An arginine stands out on the face of the bacterial outer membrane protein assembly factor BamE: a positive charge on strands that otherwise offer mostly leucines, threonines and other uncharged side chains. Our binder is a nanobody (VHH) modelled against this face. All structures and outcomes here come from prediction rather than measurement, and real binding may differ.

Target sequence: MRFTTLCLALSAFVLLACGPPSKHDILSKAETITTKSELEAELGSPSERSKLGPIETWTYQAKDGEVTFLITGDVVRLQATD

Starting nanobody: EVQLVESGGGVVQPGGSLRLSCAASGFTGSIFEMYWYRQAAGIERELIASITSDGSTDYVDSVKGRFTISRDNSENTMYLQMNSLRAEDTGLYYCAAVYTWPVGNGYGMRIYWGQGTLVTVSS

Predicted starting complex, target first:
């Protein structure tokens, strides 16, 4: 399913987005986030997850690449970009 | 290319010791964190020990006091000293590492896995 770019309206916290977010947008939203539940609340479900025991990676797709978060237990440990 | 190569596995008697090594090569960035996992037959791979770049360690309860993870600052090699080995320690032991490198004002990241080294504890 394609995302259609639509730049018709700005709502409070609901983006009627002009396309998928950039890596910068994702990193900016995540800047003060320290927990897995905060990350999901702010950014939604990741495009890809991997988990082996308490170690997880969550990958978010952006228009200019990917942003990946390293998570241990509930703690976001590292924010990475391609 | 980055490679992790485990060595030191073998057959030992209960109560014995083994020292596993994980050598990293092809390295062009920084190692953020390294891990030992193990996999017994019919069980999912489990994390058993971790070590950060600054040397902080963590262990699962079943190996605390018996296993020691360490890292050689000069050689990009991680070790697992396994003492007081038990039959239930039998399994395939994997090392893993989180590598980071600069990208603009931030970092890239990738997790790499070794191929595993077999440890058998048998009388």
């Amino acid at each position: 399913m394609r995302f259609t770019t639509l730049c018709l309206a700005l709502s409070a916290f609901v983006l009627l987005a002009c396309g998928p977010p950039s890596k910068h947008d994702i990193l900016s939203k995540a800047e003060t986030i320290t927990t897995k539940s905060e990350l999901e609340a702010e950014l939604g479900s990741p495009s890809e997850r991997s988990k082996l025991g308490p170690i997880e990676t969550w990958t978010y797709q952006a228009k200019d690449g990917e942003v990946t978060f390293l998570i241990t237990g509930d703690v976001v440990r590292l924010q990475a970009t391609d | 290319e980055v490679q992790l190569v485990e060595s030191g596995g073998g057959v030992v008697q209960p109560g014995g010791s083994l020292r596993l090594s994980c050598a990293a090569s092809g390295f062009t960035g920084s190692i953020f964190e390294m891990y030992w996992y193990r996999q017994a037959a019919g069980i999912e791979r489990e994390l058993i020990a971790s070590i950060t770049s600054d040397g902080s360690t963590d262990y699962v309860d079943s190996v605390k006091g018996r296993f020691t993870i360490s890292r050689d600052n000069s050689e990009n090699t991680m070790y697992l000293q396994m003492n007081s080995l038990r039959a239930e320690d039998t399994g395939l032991y994997y090392c893993a590492a989180v590598y980071t490198w600069p990208v603009g004002n931030g970092y890239g990241m990738r997790i790499y896995w070794g191929q595993g080294t077999l440890v058998t504890v048998s009388s």

Numbering runs sequentially along each chain, without an antibody scheme. At the start, nanobody E33 forms a salt bridge with the arginine, target R77, while nanobody F32, V98 and M109 gather around target L70. Framework residues cover target L52 and P54. Each variant is made from, and compared with, the best design so far, called the template.

## Variant 1: M109->F

M109->F, in CDR3, is predicted to diminish binding. The methionine lies against target T68, L70 and L78, but with phenylalanine the model cannot place the nanobody reliably. A rigid ring may fit less easily than a flexible chain, and the template keeps M109.

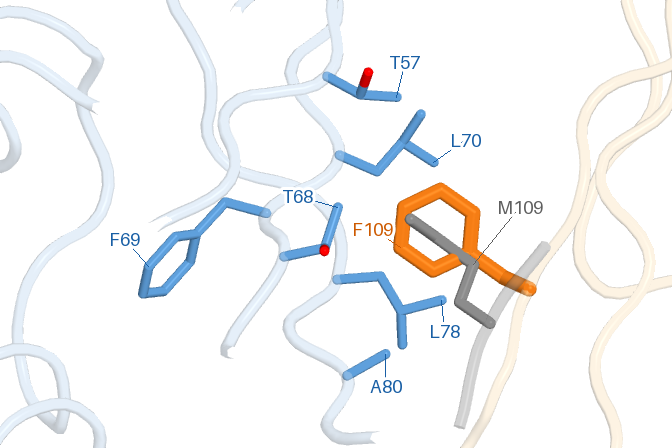
M109->F, with the old side chain in gray, the new one in orange, and target residues including T68, L70 and L78 in blue. Only one of the repeated predictions is pictured each time, with dashes for its possible hydrogen bonds; the text counts only contacts that most of the models share.

## Variant 2: T52->Y

With T52->Y in CDR2, predicted binding is essentially unchanged. The threonine only grazes target R77, whereas tyrosine rests against it. The fuller contact brings no clear benefit, so T52 stays.

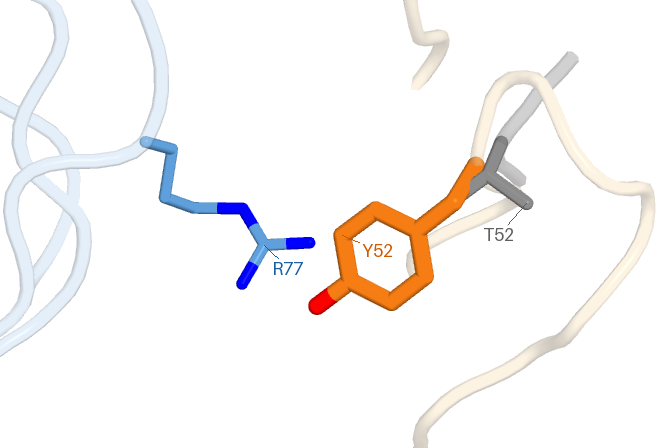
T52->Y beside target R77.

## Variant 3: E33->D

E33->D, in CDR1, is expected to enhance affinity. Both acids form the salt bridge with target R77, but aspartate is a methylene shorter, and nanobody T52 now also settles against the arginine. The shorter chain may hold the charge pair with less freedom of movement. D33 enters the template.

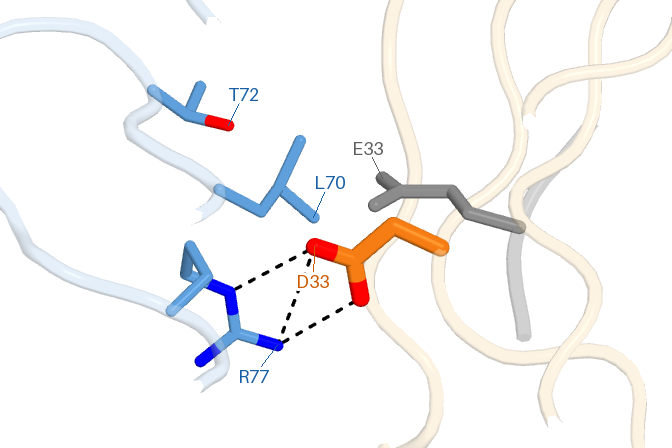
E33->D with target L70, T72 and R77.

## Variant 4: V98->T

The CDR3 mutation V98->T ranks worse. Both side chains contact target L70 and have similar shapes, but threonine replaces a methyl with a hydroxyl. A polar group beside leucine may carry a cost in this template, though the contacts show no difference. V98 is retained.

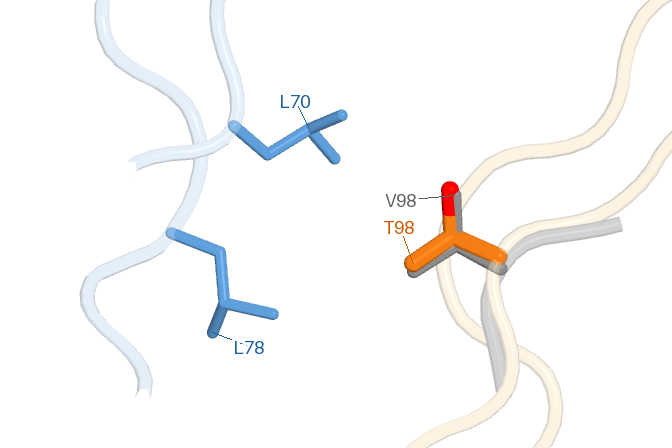
V98->T near target L70 and L78.

## Variant 5: F32->L

Predicted binding is sharply reduced by F32->L in CDR1. The phenylalanine lies across target L70, R77 and L78, while the leucine variant yields no trustworthy model of the complex. Leucine is also hydrophobic, so the ring's size and flat shape probably matter. The template keeps F32.

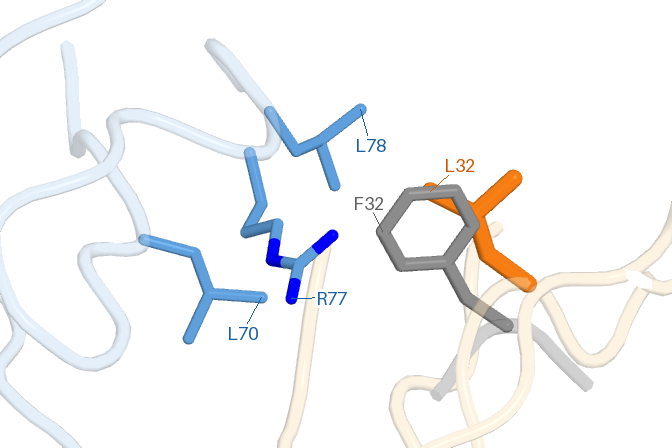
F32->L with target L70, R77 and L78.

## Variant 6: M109->F

On the template carrying D33, M109->F is less likely to bind, by the model. Methionine meets target L70, L78 and A80. Phenylalanine keeps these and adds target T57, T68 and F69, while nanobody Y37 gains contact with target I55. Wider contact need not mean a better fit, and the mutation is dropped.

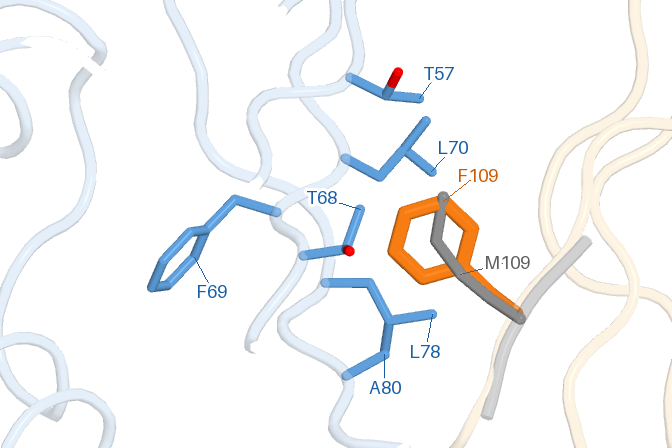
M109->F among target T57, T68, F69, L70, L78 and A80.

## Variant 7: F32->E

F32->E is expected to reduce affinity greatly. The ring that covers target L70, R77 and L78 is gone, and no dependable binding arrangement emerges. An acid might seem a good partner for R77, but here it would probably put a charge against the leucines. F32 stays.

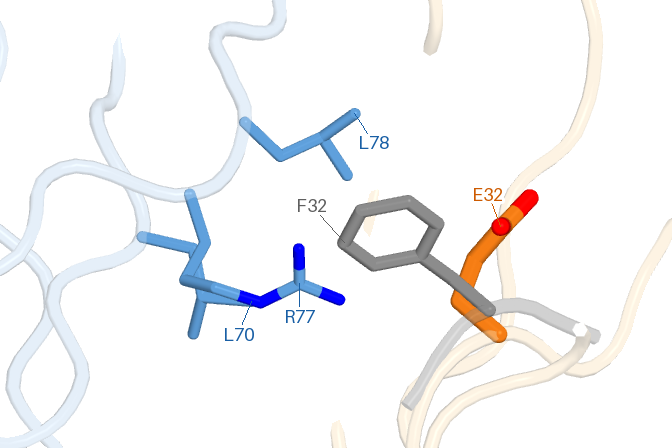
F32->E with target L70, R77 and L78.

## Variant 8: I111->L

I111->L, in CDR3, ranks worse and is set aside. Isoleucine brushes target I55, T57 and L70, whereas leucine makes no consistent contact with the target. The two are isomers, which suggests that the position of the branch matters.

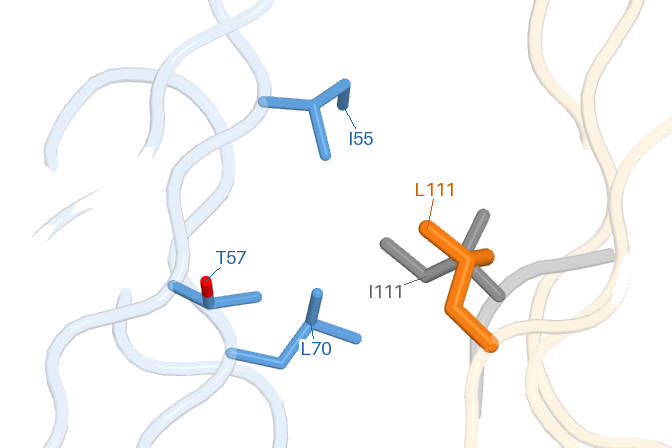
I111->L near target I55, T57 and L70.

## Variant 9: Y99->I

Y99->I, also in CDR3, is predicted to boost binding. Neither residue is in regular contact with the target, so the contacts do not explain the gain. A beta-branched residue may favor a useful loop conformation. The template now carries D33 and I99.

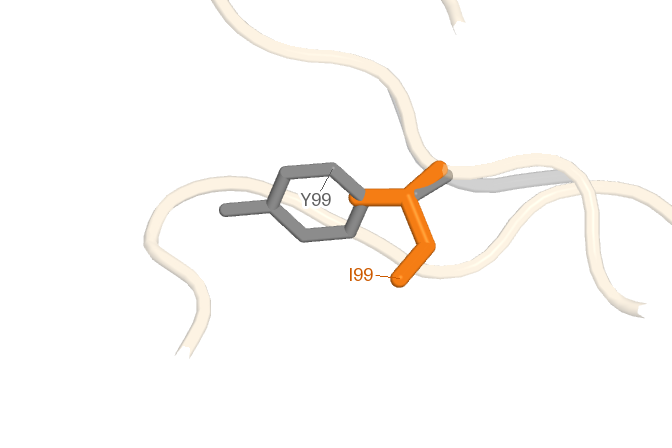
Y99->I, with no target residue close enough to be drawn.

## Variant 10: V98->T

When V98->T is made next to I99, predicted binding is improved. Threonine contacts target L70, just as valine does. The same mutation ranks worse in variant 4, and the only sequence difference is at position 99, so that neighbor may alter how the hydroxyl is accommodated. T98 joins the template.

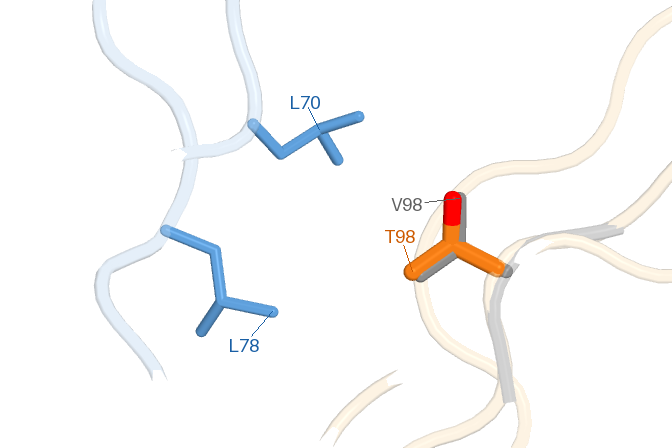
V98->T beside target L70 and L78.

## Variant 11: F32->W

F32->W makes the nanobody far less likely to bind, by the model. Where phenylalanine reaches target L70, R77 and L78, tryptophan retains only L78. Nanobody T52 also loses target R77, although nanobody V103 gains target D82. The larger ring seems unable to sit in the same place, so F32 remains.

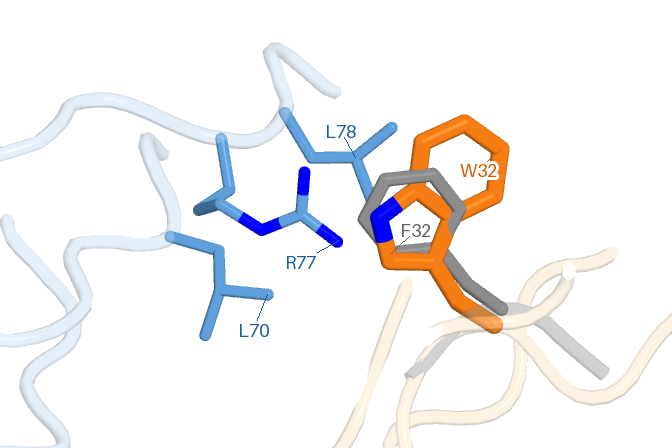
F32->W with target L70, R77 and L78.

## Variant 12: I111->V

I111->V ranks far worse. Valine keeps isoleucine's faint contacts with target T57 and L70 but no longer reaches target I55. So small a change hardly explains so large a drop, and packing within the nanobody may also be involved. I111 is kept.

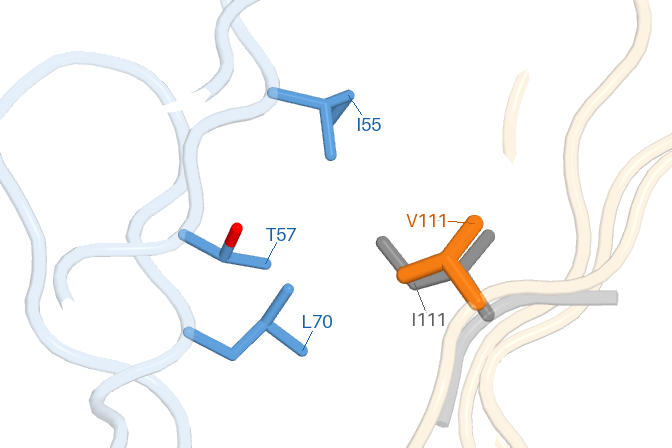
I111->V near target I55, T57 and L70.

## Variant 13: D33->A

D33->A is predicted to diminish binding severely. Position 33 loses its salt bridge with target R77, the alanine meets target I55, and the nanobody shifts. Nanobody D54 now pairs with R77, while nanobody F32 and Y35 pick up target I55 and L52, respectively.

However, nanobody Y37 loses its hydrogen bond to the target L52 backbone, and nanobody L47 leaves target P54 and I55. The acid at 33 thus appears to align the whole interface, which a substitute salt bridge does not. The template keeps D33.

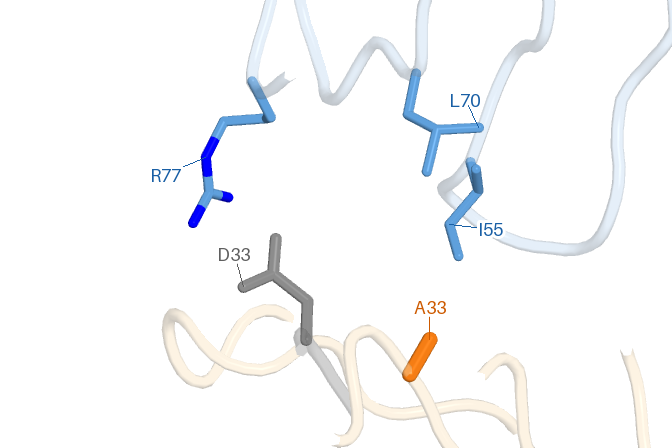
D33->A with target I55, L70 and R77.

## Variant 14: M109->F

With T98 and I99 in place, M109->F is expected to reduce affinity. Methionine already spans target T68, F69, L70, L78 and A80, and the ring adds only target T57. Phenylalanine loses in three different templates, which suggests that this surface prefers a slender, adaptable chain. M109 stays.

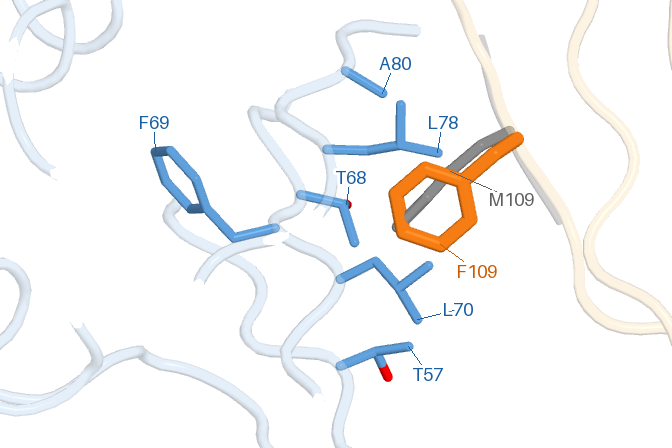
M109->F among target T57, T68, F69, L70, L78 and A80.

## Variant 15: I111->M

Predicted binding is reduced by I111->M. Of isoleucine's light contacts with target I55, T57 and L70, methionine preserves only I55. Taken with leucine and valine, this suggests that both the beta branch and the length of isoleucine matter. The template is unchanged.

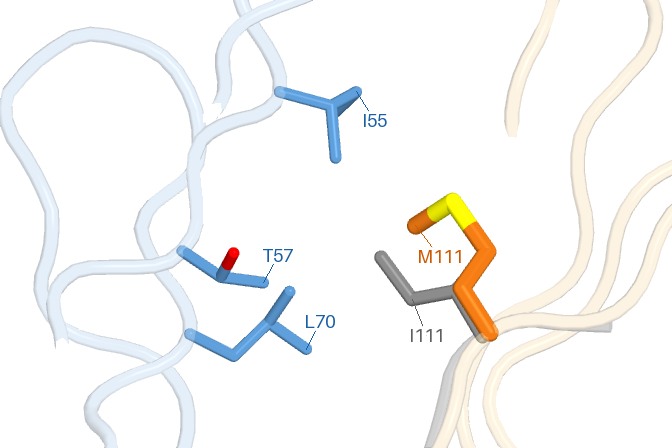
I111->M near target I55, T57 and L70.

## Variant 16: T98->Y

T98->Y ranks worse. Tyrosine leans on target L70 as threonine does, so the contacts give no clear reason. Its bulk may crowd a spot that nanobody F32 and M109 also approach. T98 is retained.

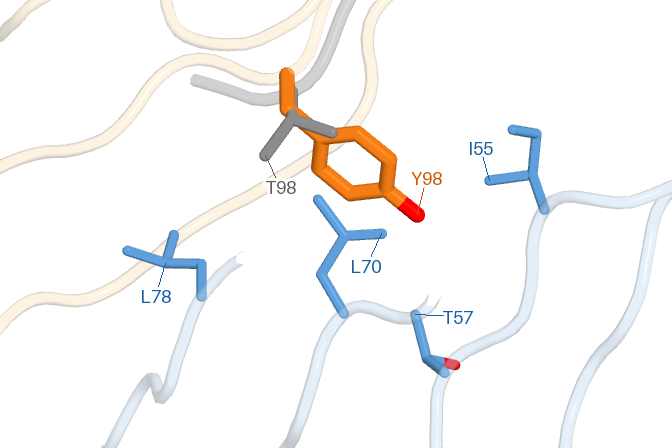
T98->Y with target I55, T57, L70 and L78.

## What this target wants

The best design overall is variant 10, carrying E33->D/V98->T/Y99->I. It ranks far better than the start, and its interface is predicted with moderate confidence.

Final nanobody: EVQLVESGGGVVQPGGSLRLSCAASGFTGSIFDMYWYRQAAGIERELIASITSDGSTDYVDSVKGRFTISRDNSENTMYLQMNSLRAEDTGLYYCAATITWPVGNGYGMRIYWGQGTLVTVSS

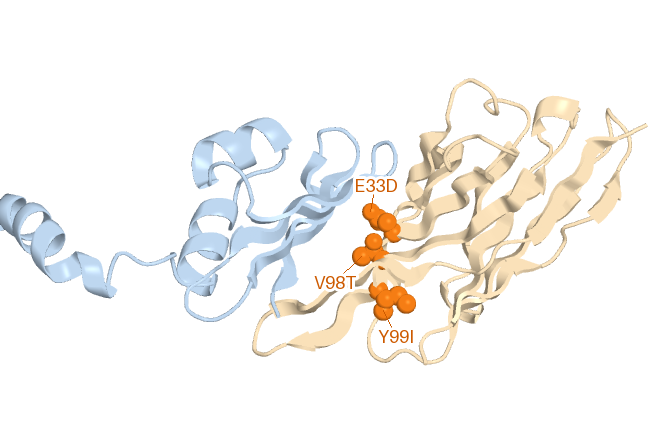
The final complex, with the target in pale blue, the nanobody in pale orange, and side chains that differ from the start as orange spheres.

The predictions favor a short acid at nanobody position 33, paired with target R77, beside a closely fitted hydrophobic cover for target L70 and L78. That cover comes from the ring of F32 and the flexible chain of M109. Elsewhere in CDR3, they favor isoleucine at 99 and 111, despite little or no target contact, and a small residue at 98, where threonine is preferred once I99 is present.

The surrounding contacts persist from start to finish, though no mutation tests them directly. Nanobody Y37, R45 and W113 surround target L52, with Y37 hydrogen bonding to its backbone. Nanobody Y35 and L47 cover target I55 and P54, and nanobody Y107 makes a backbone-to-backbone hydrogen bond with target T81.

By the model, the changes most worth avoiding are removing the acid at 33, replacing F32 with leucine, glutamate or tryptophan, and shortening I111 to valine. Leucine or methionine at 111, tyrosine at 98 and phenylalanine at 109 are also disfavored, even where the new side chain touches more of the target.